# A nanobody against a Desulfurella DUF1844 domain-containing protein

Target, the DUF1844 domain-containing protein from Desulfurella: MTFEEFILSVAGGAYVQLGIVEDPFDNTKKIDLDMAKASIELLEMLKEKTKNNLTKDEQDLIDSIIYDLNEKYNEKQNKQVRQ

Starting nanobody, numbered sequentially along the chain: QVQLVESGGGLVQAGGSLRLSCTASGYNFKYLPLAWYRQAPGKERELVAAINIMGYTDYADSVKGRFTISRDNTKNTVSLQMDSLKPEDTAVYYCNARKVISSTRGPEQFWGQGTQVTVSS

Predicted structure:
Amino acid sequence: MTFEEFILSVAGGAYVQLGIVEDPFDNTKKIDLDMAKASIELLEMLKEKTKNNLTKDEQDLIDSIIYDLNEKYNEKQNKQVRQ
Amino acid sequence: QVQLVESGGGLVQAGGSLRLSCTASGYNFKYLPLAWYRQAPGKERELVAAINIMGYTDYADSVKGRFTISRDNTKNTVSLQMDSLKPEDTAVYYCNARKVISSTRGPEQFWGQGTQVTVSS
């Protein structure tokens, strides 16, 4: 398993938990913000623990993924607060 | 640094179709989040469709089911297939790329010159 494959696997789970991608077991879109946040925090921890040990491509990948997940998380959180 | 060139705009009758294309250079394309924006006269620029580095898409409500964003990482292109076009879709369409500098700072954004889409009644 490569770093890229692992990061994409964790990110995929977070996108399901944000309701962006269907849950593969029941083909529904459900939001679990607590689990999504936990997945984002896992990625942030991995970024810190791998600091100065990533290739340029690996750094760009994890930074892009964390940024996008946080943006989507904030969007979903704001929609729930308004309702 | 990131350079974006759009093509495929034009005049089309309502109910017709167009395919926009955008070629990117100057960065590793597969790690660029990409989007199409549009701006009609007198309106603010608005997001039409986005595609992230994993291929996940998001659409404005006004275009869902009619527009499809896609990317081809071997050709460094992002495309917007626009079907069932309406006069309200008339705008300049801009290709956008977001180069993430860090996970906590906003990305550097790059824009194409825009391509005009005109939908007549």
């Amino acid at each position: 398993m490569t770093f890229e494959e692992f990061i994409l696997s964790v990110a995929g789970g977070a996108y399901v938990q944000l309701g962006i991608v269907e849950d593969p077991f029941d083909n529904t879109k459900k939001i679990d913000l607590d689990m999504a946040k936990a997945s984002i925090e896992l990625l942030e921890m991995l970024k810190e623990k791998t600091k100065n040990n990533l290739t340029k491509d690996e750094q760009d990948l994890i930074d892009s993924i964390i940024y996008d997940l946080n943006e989507k998380y904030n969007e979903k959180q704001n929609k729930q607060v308004r309702q | 640094q990131v350079q974006l060139v759009e093509s495929g705009g034009g005049l089309v009758q309502a109910g017709g179709s167009l395919r926009l294309s955008c070629t990117a250079s100057g960065y590793n394309f597969k790690y660029l989040p990409l989007a199409w924006y549009r701006q009609a006269p007198g309106k603010e620029r608005e997001l039409v469709a986005a595609i992230n580095i994993m291929g996940y898409t998001d659409y404005a409500d006004s275009v869902k089911g009619r527009f499809t964003i896609s990317r081809d990482n071997t050709k460094n292109t992002v495309s917007l297939q626009m079907d069932s076009l309406k006069p309200e879709d008339t705008a300049v369409y801009y290709c956008n790329a977001r180069k993430v500098i860090s996970s906590t700072r906003g990305p550097e954004q790059f824009w194409g010159q825009g391509t005009q889409v005109t939908v007549s009644s």

All structures and outcomes here are computed predictions, and none has been tested by experiment.

## Mutant 1: Asn28Tyr + Arg105Tyr

The binder's Asn28, in CDR1, hydrogen-bonds to target Asp57, while Arg105, in CDR3, grazes target Tyr67. Set against the starting design, our first incumbent, the mutant is at a predicted disadvantage in binding. It cannot be placed reliably on the target. Losing the bond to Asp57 may matter, but the two replacements cannot be separated.

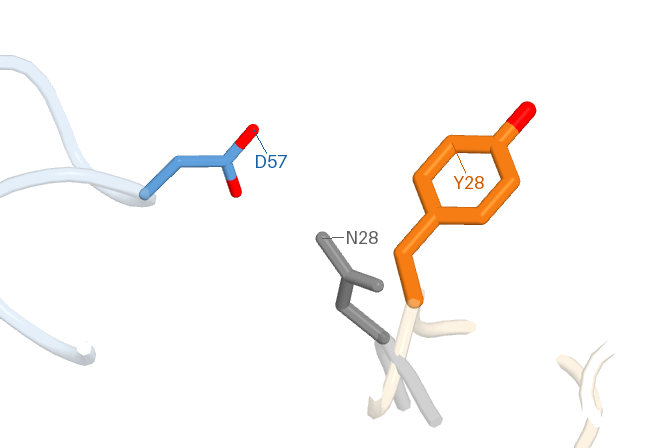
Asn28Tyr beside target Asp57, with the old side chain in gray, the new one in orange and target residues in blue. Here and below, any dashes link polar atoms that lie close in one sampled model; some don't hold up in repeat predictions, and the text doesn't count them.

## Mutant 2: Asn28Tyr + Tyr31Lys + Tyr56Asn

Besides Asn28, this changes Tyr31 in CDR1, which lies against target Asp57, Asp60 and Leu61, and Tyr56 in CDR2, which rests on target Tyr15 and Val21. Predicted affinity comes out behind the incumbent's, and the docking is uncertain. Lysine might seem a natural partner for the aspartates, but trading both rings for polar side chains probably sacrifices useful packing.

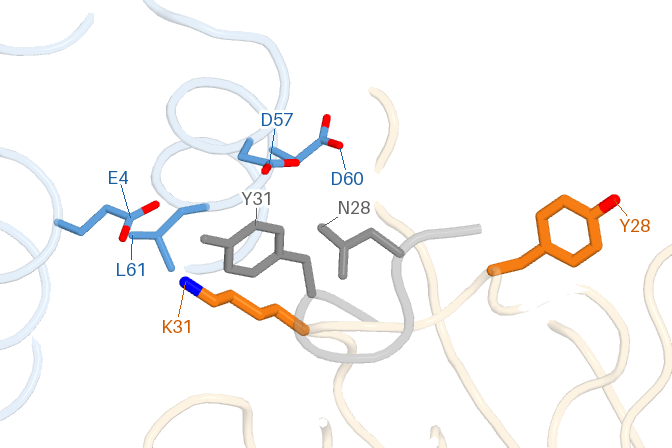
Tyr31Lys and Asn28Tyr with target Glu4, Asp57, Asp60 and Leu61.

## Mutant 3: Tyr56Asp + Arg98His + Pro107Ala

Tyr56 covers the target's Tyr15 and Val21. In CDR3, Arg98 forms a salt bridge with target Glu71, and Pro107 leans on target Tyr67. Modelled binding worsens, and no trustworthy complex emerges. A carboxylate is costly to bury against nonpolar groups, so Asp56 is a suspect, though all three replacements alter contacting residues.

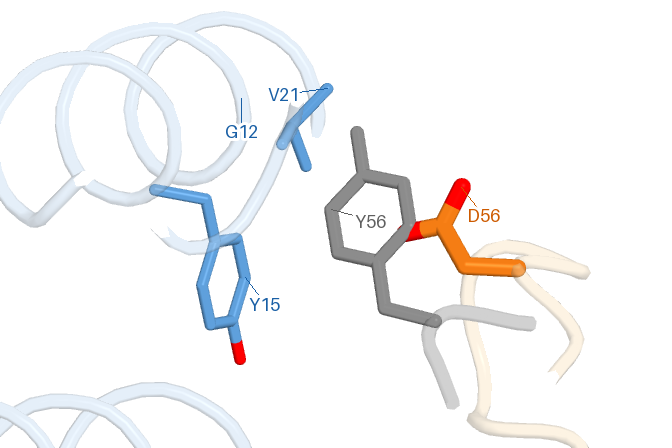
Tyr56Asp near target Gly12, Tyr15 and Val21.

## Mutant 4: Asn52Tyr + Tyr56Trp

Both positions are in CDR2, where Asn52 brushes target Tyr15 and Asp68, and Tyr56 sits against Tyr15 and Val21. The predicted advantage goes to the incumbent. The mutant has no dependable placement, so I can only suggest that two enlarged side chains crowd the space around Tyr15.

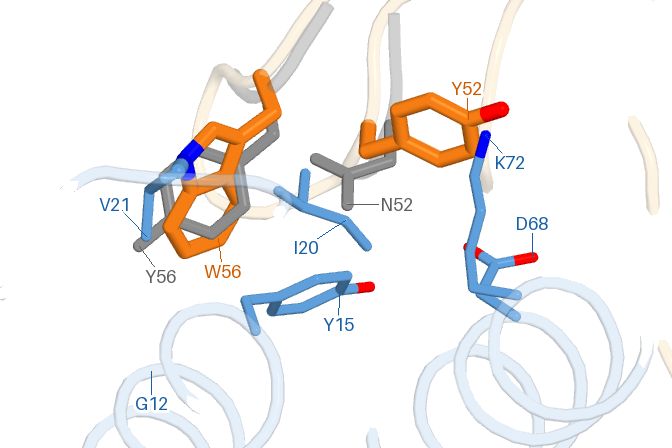
Tyr56Trp and Asn52Tyr among target Gly12, Tyr15, Ile20, Val21, Asp68 and Lys72.

## Mutant 5: Ser102Thr + Ser103Phe

In CDR3, Ser102 lightly touches target Asp63 and Tyr67, while Ser103 hydrogen-bonds to target Lys47 and nestles against Ile66. Expected affinity falls short of the incumbent's, and the binding mode is unresolved. Phenylalanine cannot keep the hydroxyl's hydrogen bond and needs far more room, which makes it the likelier cause.

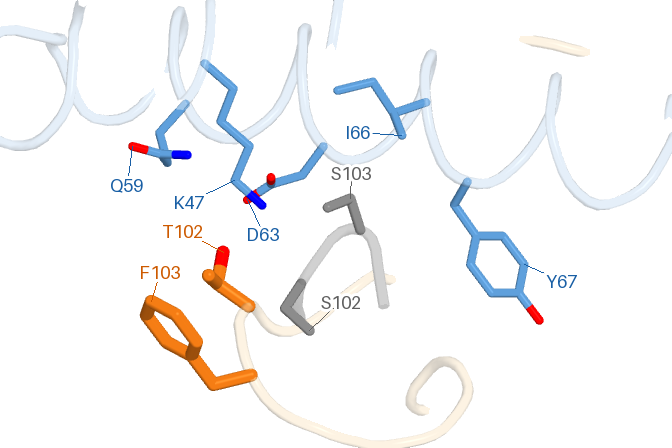
Ser103Phe and Ser102Thr superposed on the incumbent's pose, with target Lys47, Gln59, Asp63, Ile66 and Tyr67.

## Mutant 6: Tyr31Met + Val100Ile

Tyr31 spans the target's Asp57, Asp60 and Leu61, and Val100 in CDR3 meets its Asp63, Ser64 and Tyr67. Predicted binding holds about steady, so the incumbent stays. Met31 keeps Asp60 and Leu61, Ile100 keeps Ser64 and Tyr67, and Asn28 loses its bond to Asp57. Apparently these hydrophobic substitutes preserve enough of the packing.

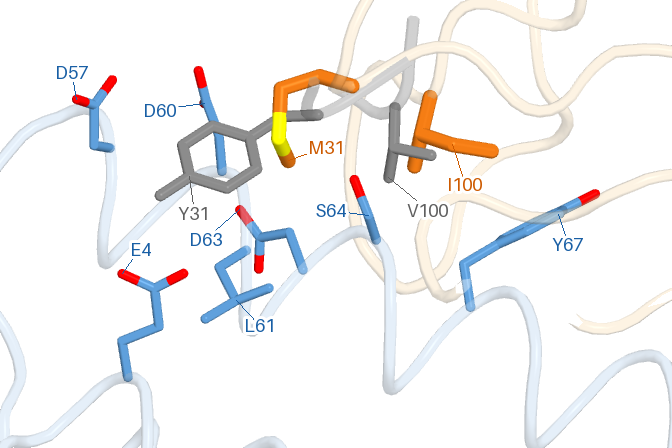
Tyr31Met and Val100Ile with target Glu4, Asp57, Asp60, Leu61, Asp63, Ser64 and Tyr67.

## Mutant 7: Tyr27Ile + Gly106Leu

Tyr27 in CDR1 hydrogen-bonds to target Asp60, and Gly106 in CDR3 skims target Tyr67. The computed comparison is roughly a tie, and the incumbent is kept. Neither new side chain finds a lasting partner. Asn28 and Ser103 lose their hydrogen bonds and Val100 leaves target Ser64, but Tyr31 gains packing against target Glu4 and a backbone hydrogen bond to Ser64. The gains may offset the losses.

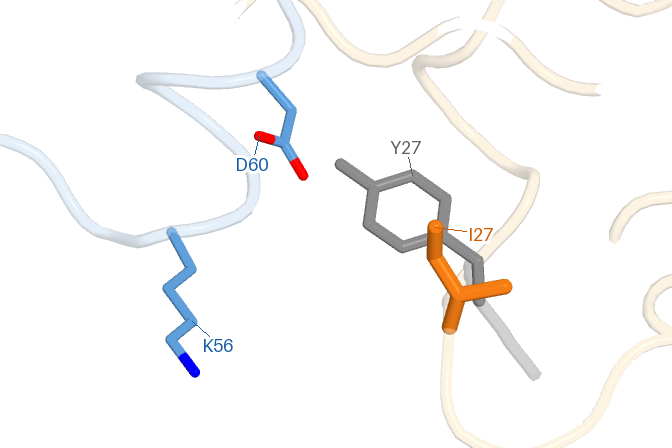
Tyr27Ile near target Lys56 and Asp60.

## Mutant 8: Tyr56Phe + Arg98Phe

Tyr56 rests on target Tyr15 and Val21, and Arg98 pairs with target Glu71. Predicted affinity comes out below the incumbent's, with no reliable docking. Position 56 loses only a hydroxyl, whereas 98 exchanges a flexible cation for a rigid ring. I suspect the latter, though this mutant cannot settle it.

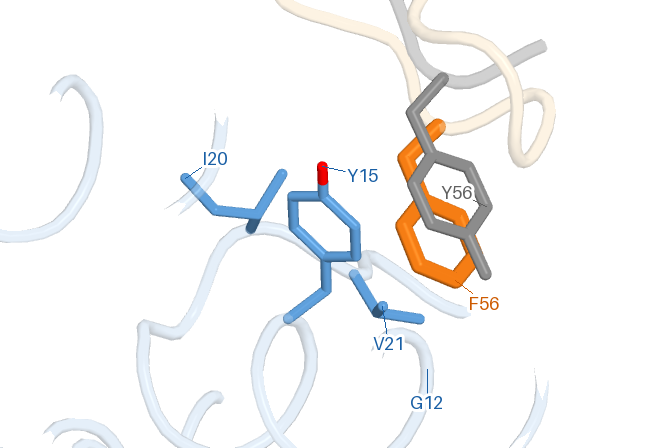
Tyr56Phe with target Gly12, Tyr15, Ile20 and Val21.

## Mutant 9: Pro33Leu

Pro33, in CDR1, makes only glancing contact with target Ser64. Modelled binding improves, and this mutant becomes the incumbent. Leu33 reaches target Tyr67 and Asp68, while Tyr31 gains a backbone hydrogen bond to Ser64 and Ile53 settles against that same serine. Here the credit belongs to a single replacement. Leucine probably fills space along the target helix that proline leaves open, and releasing proline's backbone constraint may help its neighbours fit.

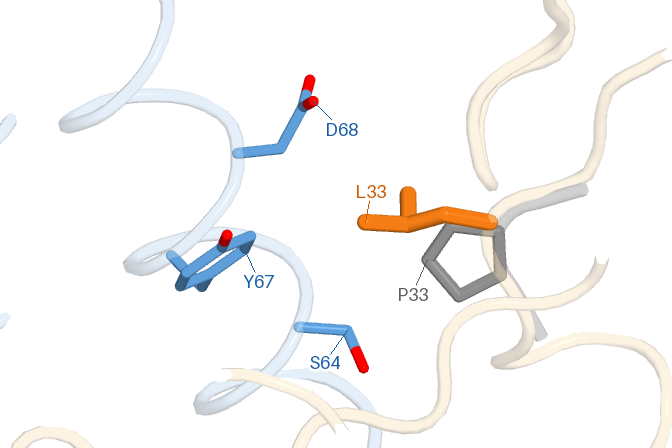
Pro33Leu facing target Ser64, Tyr67 and Asp68.

## Mutant 10: Tyr56Gln + Arg98Met

Tyr56 still lies against target Tyr15 and Val21, and Arg98 still bridges to target Glu71. The incumbent has a large predicted advantage, and the mutant's position on the target is uncertain. A polar amide may cover the nonpolar patch poorly, and methionine removes the charge at 98. Either or both could be responsible.

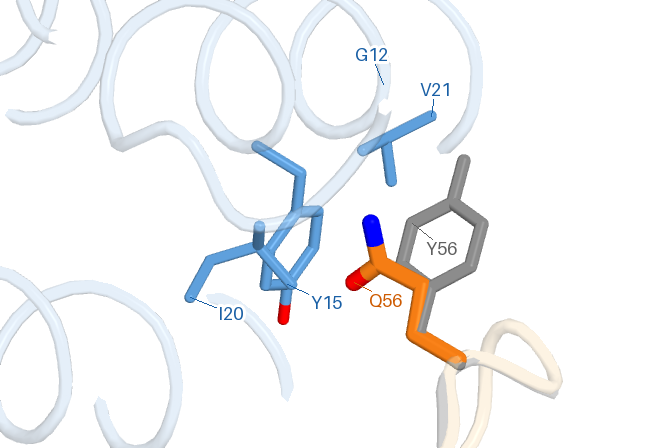
Tyr56Gln superposed on the incumbent's pose, with target Gly12, Tyr15, Ile20 and Val21.

## Mutant 11: Lys30Arg + Tyr56Ile + Ser102Asp

Lys30 in CDR1 forms a salt bridge with target Glu4, Tyr56 covers Tyr15 and Val21, and Ser102 now has no consistent partner. Expected affinity comes out ahead, and all three replacements enter the incumbent. Arg30 keeps the bridge, and Ile56 keeps both contacts, so that patch does not seem to require a ring. Asp102 adds a salt bridge to target Lys47, and Ser103 now presses against target Asp63. The new charge pair is an attractive explanation, but it is not isolated.

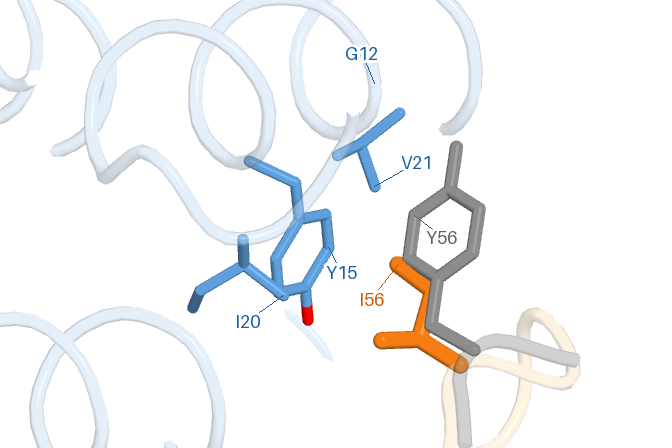
Tyr56Ile with target Gly12, Tyr15, Ile20 and Val21.

## Mutant 12: Leu33Ile + Ile56Glu

Leu33 leans on target Tyr67, and Ile56 on Tyr15 and Val21. Predicted binding worsens sharply, leaving no credible docked arrangement. Glu56 fits the pattern of the Asn, Asp and Gln mutants, suggesting that this patch dislikes polar side chains, although each came with other changes. Isoleucine's branching near the backbone could also spoil the fit at 33.

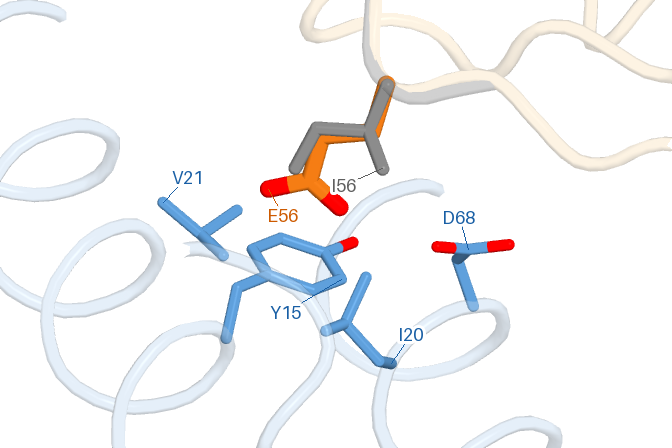
Ile56Glu superposed on the incumbent's pose, with target Tyr15, Ile20, Val21 and Asp68.

## Mutant 13: Arg98Lys + Thr104Asn

Arg98 holds its salt bridge to target Glu71, while Thr104 in CDR3 has no stable contact. The predicted advantage goes to the mutant, which takes over as incumbent. Lys98 gives up the bridge and merely brushes Tyr67, and Asn104 grazes Lys47. Ser103 gains a backbone hydrogen bond to target Asp63, although Asp102 now sits near that like charge. CDR3 may simply be seated better. The Glu71 bridge appears dispensable, so its loss alone is a weak explanation for the earlier mutants at 98.

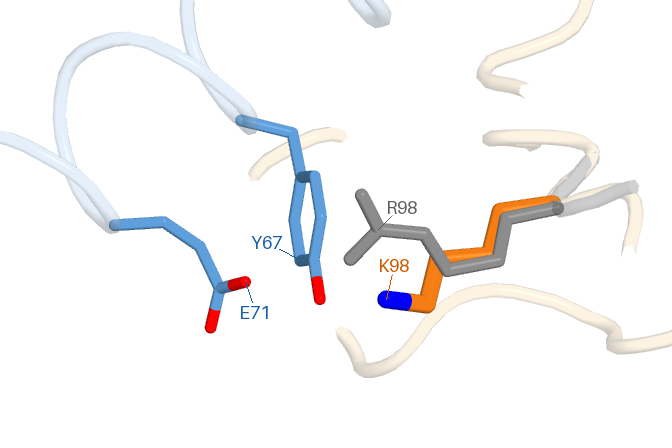
Arg98Lys near target Tyr67 and Glu71.

## Mutant 14: Tyr31Phe + Gly106Pro

Tyr31 lies across target Asp57, Asp60 and Leu61, with its backbone bonded to Ser64. Gly106 has no persistent contact. Computed affinity comes out ahead of the incumbent's, and both replacements are carried forward. Phe31 keeps the packing but not the backbone bond, Pro106 stays off the target, and Ser103 gains contact with Tyr67. The contacts do not clearly explain the gain; proline may stiffen CDR3 in a useful shape.

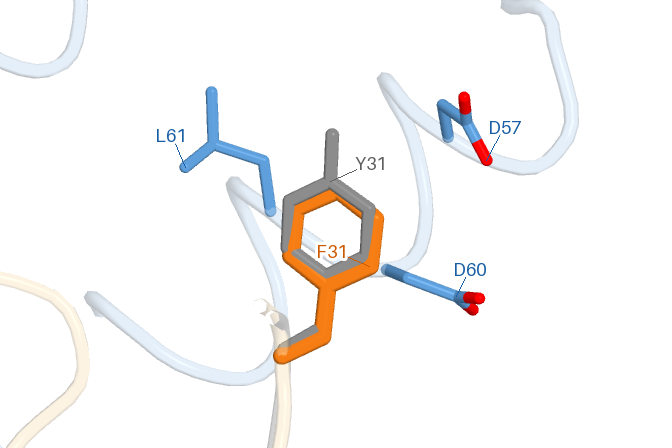
Tyr31Phe against target Asp57, Asp60 and Leu61.

## Mutant 15: Asn28Tyr + Asn52Ser

Asn28 now only skims target Asp57, whereas Asn52 hydrogen-bonds to target Tyr15 and Asp68 and fits closely against the latter. Modelled binding is much worse than the incumbent's. Tyr28 finds target Lys56, but Ser52 retains only faint contact with either partner. Ile56 also loses Val21, and Ser103 loses Tyr67. Serine is probably too short to replace the bridging amide, though Tyr28 has accompanied a loss each time and may share the blame.

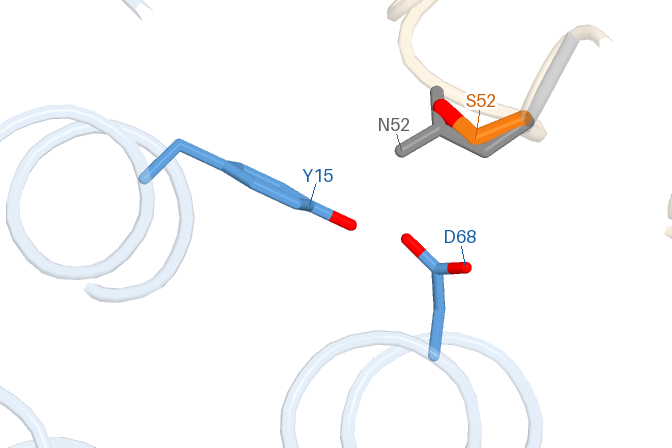
Asn52Ser near target Tyr15 and Asp68.

## Mutant 16: Thr57Ala + Asp102Ser

The binder's Thr57, in CDR2, has no regular target contact. Asp102 pairs with target Lys47 while lying close to Asp63. The prediction favors the incumbent. Ser102 only brushes those residues, and Ser103 loses a hydrogen bond to Asp63 and its contact with Tyr67, although Phe31 regains the backbone bond to Ser64. The salt bridge seems worth the nearby repulsion, provided Ala57 has no indirect effect.

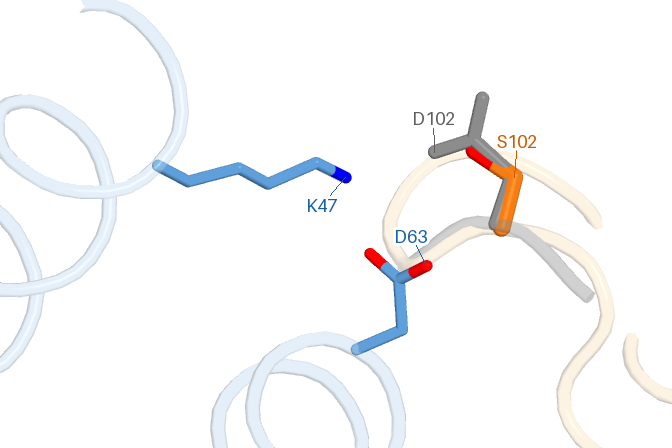
Asp102Ser with target Lys47 and Asp63.

## Mutant 17: Phe31His + Ser103Val

Phe31 covers target Asp57, Asp60 and Leu61. Ser103 hydrogen-bonds to target Lys47 and Asp63 and is tucked against Asp63, Ile66 and Tyr67. Predicted affinity comes out far behind the incumbent's. His31 keeps the packing and adds the backbone bond to Ser64. Val103 retains contact with Asp63 and Ile66 but makes no hydrogen bonds, and Asp102 loses its bridge to Lys47. Removing the hydroxyl probably unravels this polar network, consistent with the Phe103 mutant.

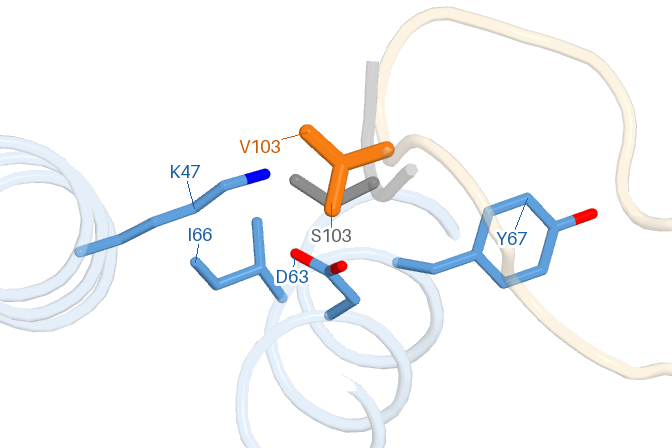
Ser103Val among target Lys47, Asp63, Ile66 and Tyr67.

## The final design

Mutant 14 is the best overall, with a confidently modelled interface and far better predicted binding than the start. It carries Lys30Arg + Tyr31Phe + Pro33Leu + Tyr56Ile + Arg98Lys + Ser102Asp + Thr104Asn + Gly106Pro.

Final sequence: QVQLVESGGGLVQAGGSLRLSCTASGYNFRFLLLAWYRQAPGKERELVAAINIMGITDYADSVKGRFTISRDNTKNTVSLQMDSLKPEDTAVYYCNAKKVIDSNRPPEQFWGQGTQVTVSS

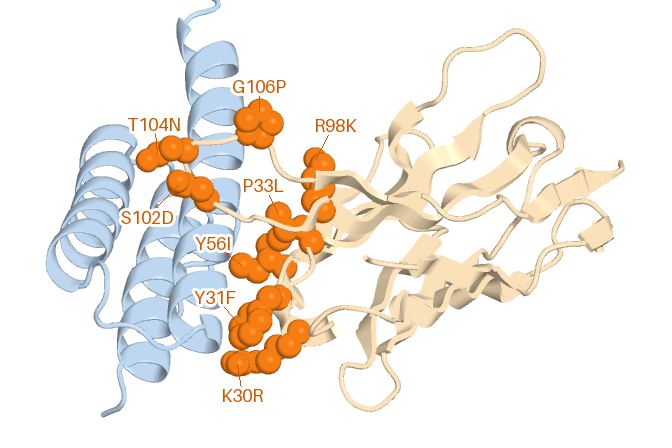
The final complex, with the target in pale blue, the binder in pale orange and the replaced side chains as orange spheres.

## What this target wants from a binder

The predictions favor nonpolar packing along the target's helices, secured by well-placed polar groups. Around target Tyr67, they favor leucine at binder position 33, the only replacement tested alone, alongside Val100 and Pro107. Position 31 suits a hydrophobic side chain over Asp60 and Leu61, with phenylalanine in the best design. Position 56 suits a moderately sized hydrophobe such as isoleucine against Tyr15 and Val21. The unchanged Ile53 and Met54 cover target Ile65, with Met54 also reaching Leu8 and Tyr15.

Among polar contacts, the predictions favor the binder's Asn52 bridging Tyr15 and Asp68, a small hydroxyl at 103 between Lys47 and Asp63, and aspartate at 102 facing Lys47. A cation at 30 pairs with Glu4, while the bond from Tyr27 to Asp60 seems less essential. Lysine serves at 98 without bridging to Glu71.

They argue against polar or acidic residues at 56, hydrophobes at 103, serine or tyrosine at 52, tyrosine at 28, and loss of the positive charge at 98. Each of these cautions rests on combined replacements, so the blame remains an inference.